Student: The target is a MaoC-like domain-containing protein from Gammaproteobacteria: MAPNKPRLEQAVTLSQQDFDRFAEISGDHNPIHVDPQYASVTRFGATVSHGMLLFSHLRALIARSWPGATLSMQELMFPAPAYADEALTVIVEARQPDDLFTTRVVKADGSVCLEGRARIHIAEENTP

The starting nanobody is: EVQLVESGGGLVQAGGSLRLSCVASGITVETSYLAWYRQPPGNERDWVATIEGDKTTYADSVKGRFTVSRDNAKNTLYLQMNSLEPEDTATYYCWDSYEWIWGQGTLVTVSS

Co-folded model of the target and the binder:
């Protein structure tokens, strides 16, 4: 693996259909994620993403960028809600020591929908 | 070792103000990604505000009333809380993203 490390970044926008599909896949049908009428009278005012849907995009970015990488430690929090059709940015960024990364999903206004860190072990050779 | 120590909590009447401090050691607040969280009695910990560099962001429930700032010479993070409401009653924590470390908390009680 090269020194000077990496920052991965990917733009993502999630729709209500994405929330509904994740509910089917995960079995988490909490109405805050899938029922706009229910959500409209909560403090959120609209449906919000599952936290694990946000995390799935982080894991996909890691897997796509570093085939064969493994995670040995992972911590997550979900400070701000992510609403449908918002522009989000998925960020994975190396810290010291080199195998420790911060992992975030952020909104355009800078608020953070997923705060996290992970120890990511990147395979020395990703190509034959 | 990394430590974060909050202070400045106390009892205040609704409409009042308080300033909380978080003194850091082992990290440099100027270059850190820091946040304030709060935990109301019997409830989960809620995000309040984040500062990284010159960028600050706030939870909707505190926008316009709370301000995060820092004093780099004292290595201290501040939370200025104005127009306090009883719903702001909580233990307030500062948190560092890079070290994933919490302070011990400082209790704020807002009476009506």
């Amino acid at each position: 693996m090269a020194p000077n490390k990496p920052r991965l970044e990917q733009a993502v926008t999630l729709s209500q259909q994405d929330f509904d599909r994740f509910a089917e896949i995960s079995g988490d049908h909490n109405p805050i994620h899938v029922d706009p009428q229910y959500a409209s009278v909560t403090r959120f005012g609209a449906t919000v993403s599952h936290g694990m849907l946000l995390f799935s995009h982080l894991r996909a970015l890691i897997a796509r960028s570093w085939p064969g990488a493994t995670l040995s430690m992972q911590e997550l929090m979900f400070p701000a809600p992510a609403y449908a059709d918002e522009a989000l940015t998925v960020i994975v960024e190396a810290r010291q020591p080199d195998d420790l990364f911060t992992t975030r999903v952020v909104k355009a206004d800078g608020s953070v929908c997923l705060e996290g860190r992970a120890r990511i072990h990147i395979a020395e050779e990703n190509t034959p | 070792e990394v430590q974060l120590v909050e202070s400045g909590g106390g009892l205040v009447q609704a409409g009042g103000s308080l300033r909380l401090s978080c003194v850091a050691s082992g990290i440099t607040v100027e270059t850190s990604y820091l946040a304030w969280y709060r935990q109301p009695p019997g409830n989960e910990r809620d995000w309040v505000a984040t500062i990284e560099g010159d960028k600050t962001t706030y939870a909707d429930s505190v926008k316009g009333r709370f301000t995060v700032s820092r004093d780099n010479a004292k290595n201290t993070l501040y939370l200025q809380m104005n127009s306090l409401e009883p719903e702001d009653t909580a233990t307030y924590y500062c948190w560092d993203s890079y070290e994933w470390i919490w302070g011990q908390g400082t209790l704020v009680t807002v009476s009506s």

Tutor: All structures and binding effects here come from computation, not measurement.

Student: Numbering each chain sequentially, what does Tyr33→Leu do in the binder's CDR1?

Tutor: Tyr33 rests against the target's Arg104 and Glu115, hydrogen-bonding to the latter. Predicted binding is greatly reduced, and no reliable bound arrangement emerges. Leucine cannot make that hydrogen bond, which may matter on such a charged patch. Tyrosine stays.

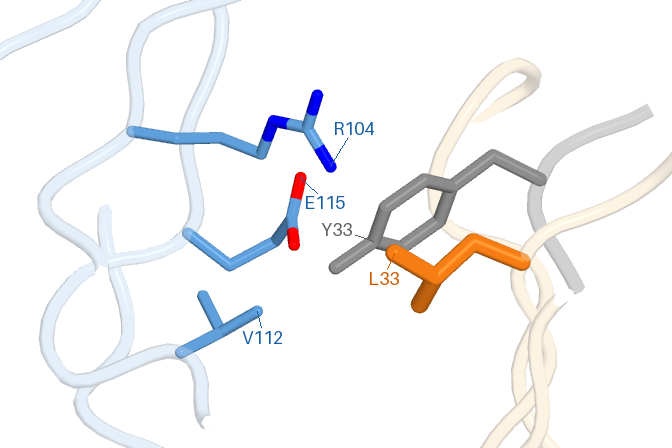
Tyr33→Leu near the target's Arg104 and Glu115, with the old side chain gray, the new one orange and target residues blue. The close-ups each come from a single predicted structure, whose polar contacts are dashed; the text follows the consensus of the predictions, so the two can differ.

Student: What about Trp95→Phe, in CDR3?

Tutor: Trp95 lies against the target's Met77 and Glu115. The variant is predicted to bind more tightly and becomes the working design. Phenylalanine keeps only Met77, while the binder's Ser97 gains a hydrogen bond to Glu115, and its Glu52 a salt bridge to the target's Arg95. A smaller ring may let its neighbors settle better.

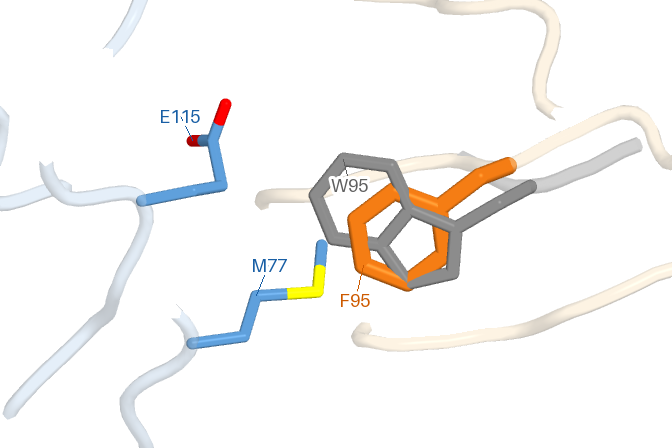
Trp95→Phe beside the target's Met77 and Glu115.

Student: And Tyr33→Arg on that background?

Tutor: This replaces the ring touching Arg104 and hydrogen-bonding to Glu115. Predicted affinity rises, so the working design takes Arg33. It touches both target residues and forms a salt bridge with Glu115. That pairing may offset the nearby positive charge of Arg104 and the loss of Glu52's new salt bridge.

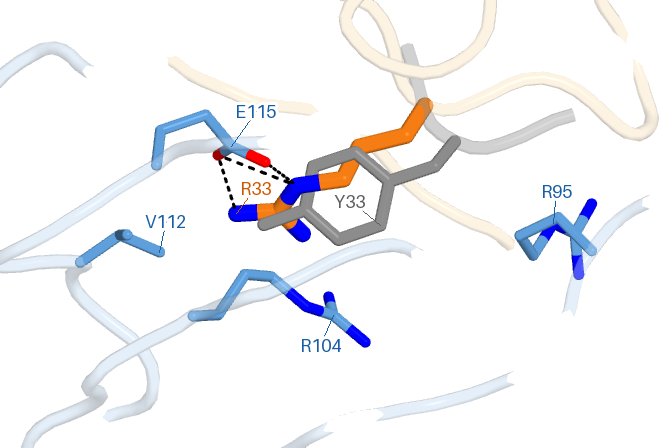
Tyr33→Arg among the target's Arg95, Arg104 and Glu115.

Student: How does Phe95→Gln fare?

Tutor: Phe95 sits on the target's Met77. Glutamine ranks far worse, with no trustworthy placement of the binder. A flexible polar amide is probably a poor partner for methionine's greasy side chain.

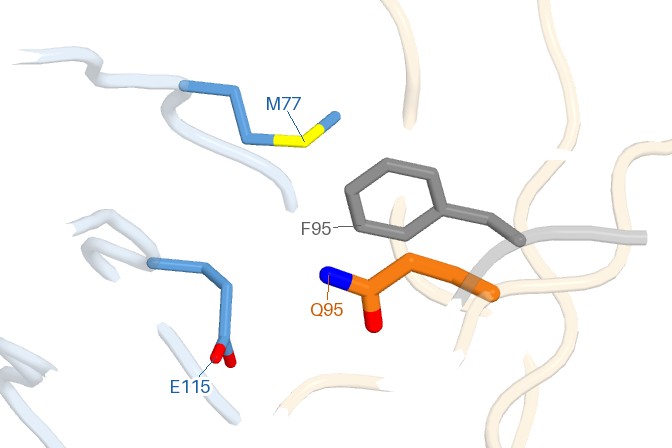
Phe95→Gln with the target's Met77 and Glu115.

Student: Suppose we reverse a charge with Arg33→Glu?

Tutor: Arg33 pairs with Glu115 and lies close to Arg104. Predicted affinity falls sharply. Glu33 makes a salt bridge with Arg104, but the binder's Glu52 loses its own with that residue and pairs with the target's Arg95. The two acids may be competing for one partner.

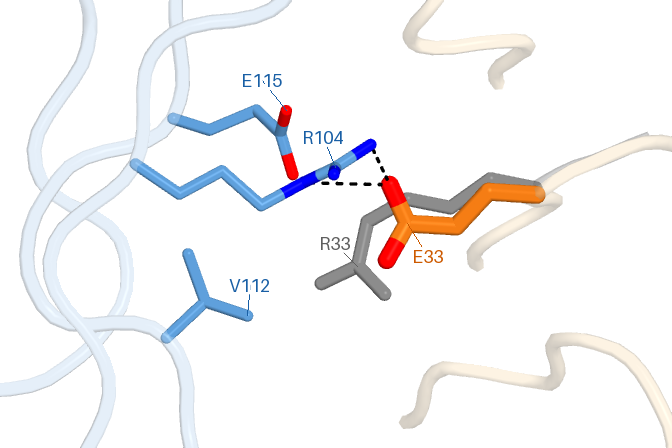
Arg33→Glu near the target's Arg104 and Glu115.

Student: What happens with Thr57→Val, in CDR2?

Tutor: Thr57 touches Gly110 in a target loop. Predicted binding is improved, and Val57 joins Arg33 and Phe95 in the working design. Valine contacts both Gly110 and Ser111. It has threonine's shape with a methyl replacing the hydroxyl, so this spot seems to prefer a nonpolar surface.

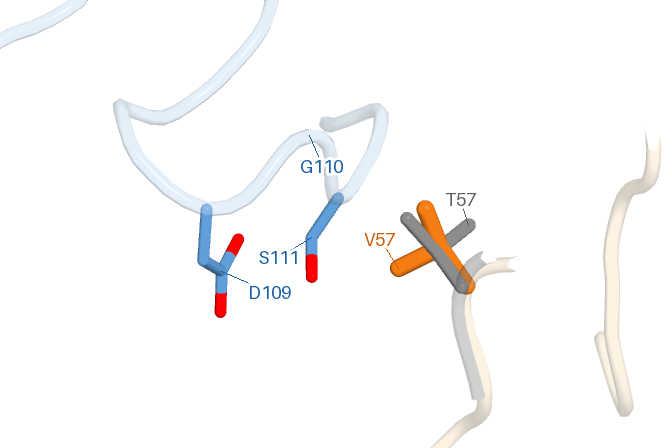
Thr57→Val against the target's Asp109, Gly110 and Ser111.

Student: Then Val57→Asp?

Tutor: Valine covers Gly110 and Ser111, and replacing it gives a variant predicted to bind more weakly. Aspartate keeps only Gly110. Its charge may be awkward to bury against a loop that already carries the target's Asp109.

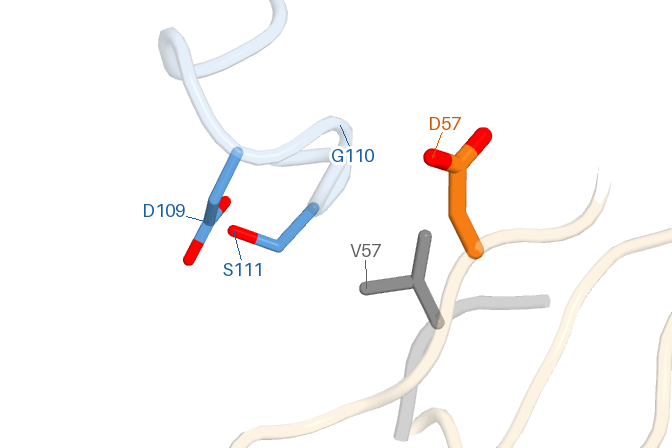
Val57→Asp by the target's loop from Asp109 to Ser111.

Student: What if Arg33→Ala trims that side chain back?

Tutor: That removes the contacts with Arg104 and Glu115, salt bridge included, yet predicted binding is essentially unchanged. Alanine only grazes Arg104, while the binder's Ser97 gains a hydrogen bond to it. The salt bridge thus looks dispensable, perhaps because removing arginine also relieves repulsion from Arg104. The working design keeps Arg33.

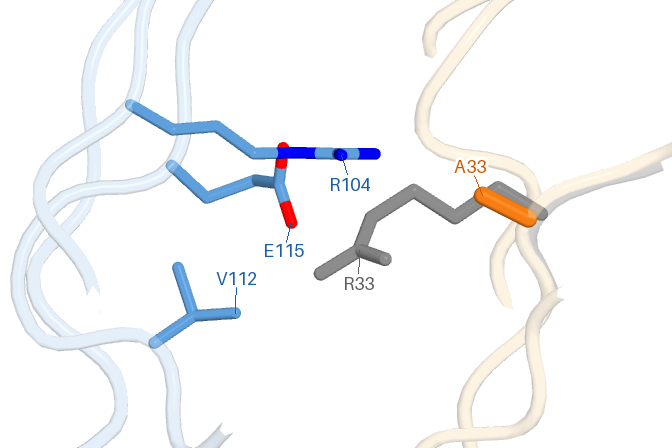
Arg33→Ala facing the target's Arg104 and Glu115.

Student: And Arg33→Leu?

Tutor: Again the mutation removes arginine from beside Arg104 and Glu115. This variant underperforms badly in silico. Leucine leans on Arg104 alone. Since alanine is tolerated, the likely trouble is greasy bulk that shields charged groups from water without bonding to them.

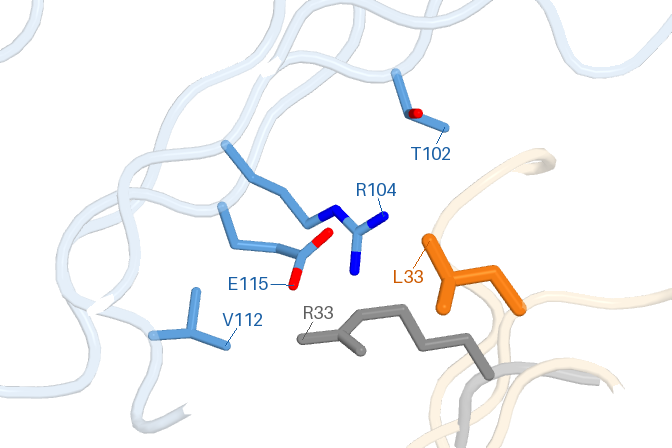
Arg33→Leu near the target's Thr102, Arg104 and Glu115.

Student: What does Ser97→Asp do in CDR3?

Tutor: Ser97 nestles against the target's Glu115. Predicted affinity drops steeply. Aspartate keeps the contact but puts two negative charges together, and their repulsion is the probable cause.

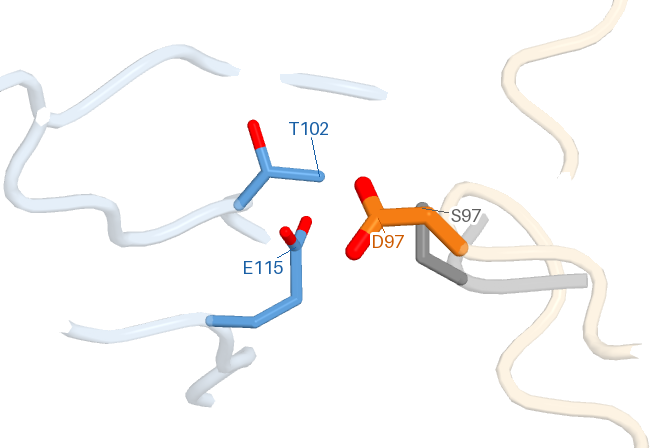
Ser97→Asp with the target's Thr102 and Glu115.

Student: Further along CDR3, how about Trp100→Leu?

Tutor: Trp100 spans two stretches of target strand, Glu75 to Met77 and Glu115 to Arg117, and hydrogen-bonds to Glu75. The variant is predicted to bind much more weakly. Leucine reaches only Glu75, Gly116 and Arg117, without the hydrogen bond, and the binder's Glu52 loses its salt bridge to Arg104. The broad ring seems to steady the whole interface.

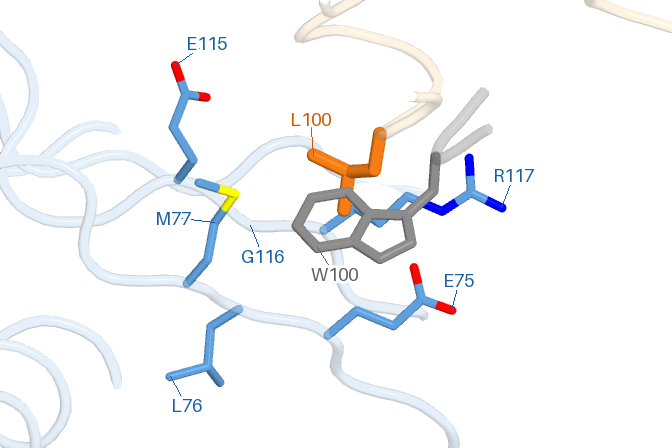
Trp100→Leu over the target's Glu75 to Met77 and Glu115 to Arg117.

Student: How does Phe95→Leu compare with the working design?

Tutor: It replaces the ring on the target's Met77 and ranks much worse. Leucine scarcely reaches Met77, and the binder's Tyr98 loses contacts with Thr102 and Arg117. Being hydrophobic is apparently not enough here; an aromatic face likely fits the methionine better.

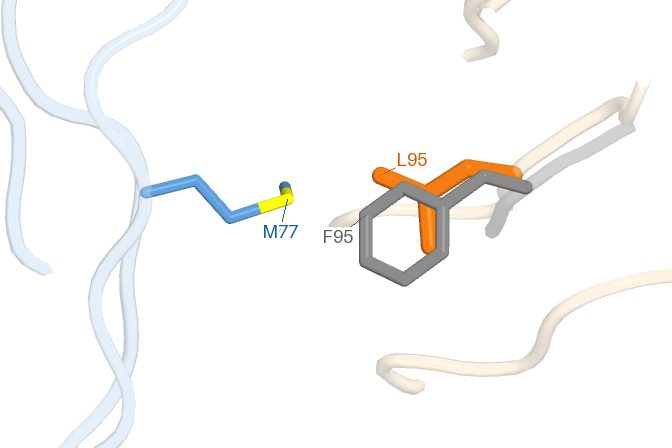
Phe95→Leu next to the target's Met77.

Student: And Trp100→Met?

Tutor: The tryptophan covers both strands and bonds to Glu75. With methionine, predicted binding is greatly reduced. It keeps most contacts, but Leu76 and the hydrogen bond are lost, as is Glu52's salt bridge. The binder's Glu99 gains one with Arg117, without rescuing the variant. A flexible chain probably cannot stand in for a rigid, flat ring.

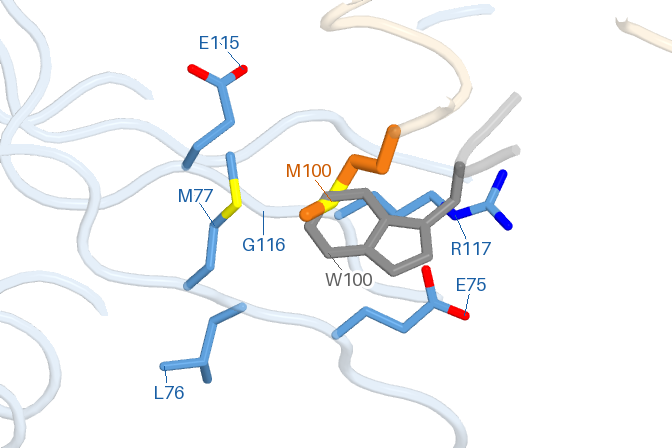
Trp100→Met between the target's Glu75, Met77, Glu115 and Arg117.

Student: What about Tyr98→Leu, also in CDR3?

Tutor: Tyr98 lies against the target's Arg95 and Thr102, with a backbone hydrogen bond to Arg117. The variant ranks about the same. Leucine loses Thr102 but keeps Arg95 and the backbone bond, suggesting the ring adds little. Tyrosine stays.

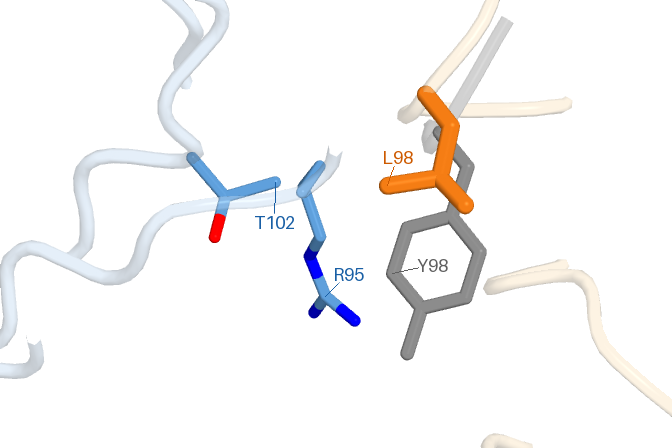
Tyr98→Leu beside the target's Arg95 and Thr102.

Student: What does Arg33→Glu do now that Val57 is present?

Tutor: Arginine still touches Arg104 and pairs with Glu115. Predicted affinity again falls sharply. Glu33 bridges to Arg104 but also sits near the like-charged Glu115. Glu52 keeps its salt bridge this time, so competition cannot be the whole explanation; an acid seems ill suited to a spot so close to Glu115.

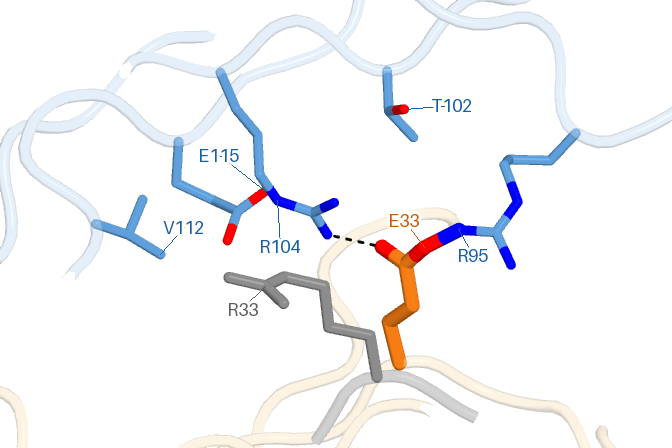
Arg33→Glu among the target's Arg95, Arg104 and Glu115.

Student: What about a ring there, with Arg33→Phe?

Tutor: In giving up arginine's contacts with Arg104 and Glu115, the variant ranks far worse. Phenylalanine touches only Arg104. It lacks a hydroxyl like that of the starting tyrosine, which fits the idea that a bulky residue here needs a polar bond to Glu115.

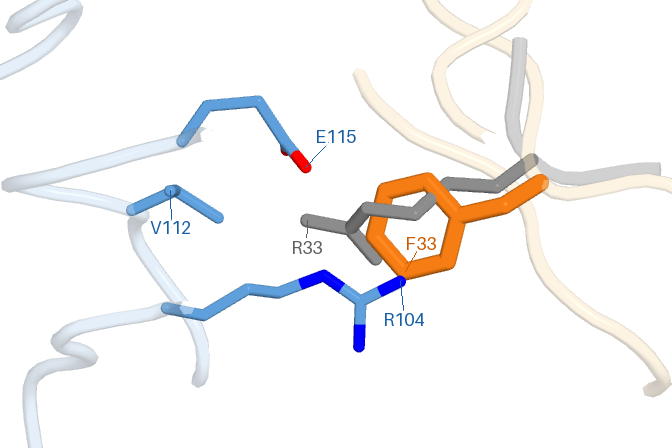
Arg33→Phe near the target's Arg104 and Glu115.

Student: And Arg33→Trp?

Tutor: The same arginine, lying against Arg104 and Glu115, is replaced, and the variant is predicted to bind far more weakly. Tryptophan touches the target's Glu93, Arg95 and Arg104 but misses Glu115. Its wider reach probably just covers more charges without satisfying them.

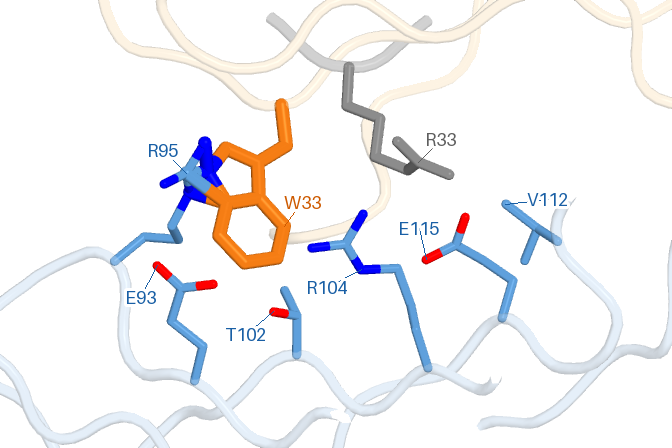
Arg33→Trp with the target's Glu93, Arg95, Arg104 and Glu115.

Student: How does Trp100→Asp turn out?

Tutor: Trp100 stretches from Glu75 and Met77 across to Glu115 and Arg117. Aspartate underperforms severely in silico, and no dependable complex is predicted. It would remove the broad ring and put a negative charge near two target glutamates, both plausible causes.

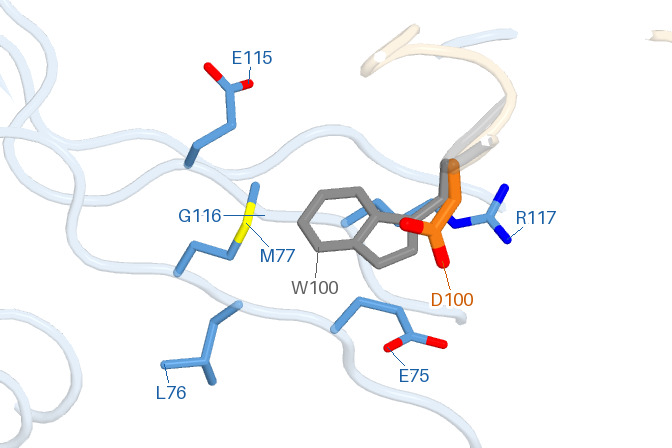
Trp100→Asp, laid onto the working design's pose, by the target's Glu75, Met77, Glu115 and Arg117.

Student: Which design comes out best overall?

Tutor: The one carrying Tyr33→Arg, Thr57→Val and Trp95→Phe. It ranks far better than the start, though confidence in its predicted interface is moderate. Its sequence is: EVQLVESGGGLVQAGGSLRLSCVASGITVETSRLAWYRQPPGNERDWVATIEGDKTVYADSVKGRFTVSRDNAKNTLYLQMNSLEPEDTATYYCFDSYEWIWGQGTLVTVSS

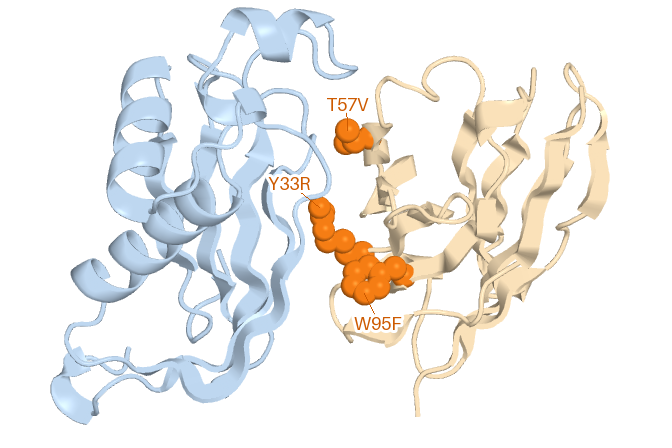
The final complex, with the target pale blue, the binder pale orange and the mutated side chains as orange spheres.

Student: So what does this target want from a binder?

Tutor: The predictions favor aromatic rings around the target's Met77: tryptophan at binder position 100, spanning both strands and bonding to Glu75, and phenylalanine at 95. The framework's Tyr37 and Trp102 also touch Met77, Trp47 rests on Pro79 and Ala80, and Glu52 pairs with Arg104, though no variant tests those four.

At binder position 33, they favor arginine reaching the target's Glu115, with small alanine doing about as well. Position 57 suits nonpolar valine against Gly110 and Ser111, position 97 suits serine over aspartate, and 98 accepts tyrosine or leucine. They disfavor acids at 33, 57, 97 and 100, bulky residues at 33 that cannot bond to Glu115, and nonaromatic replacements at 95 or 100.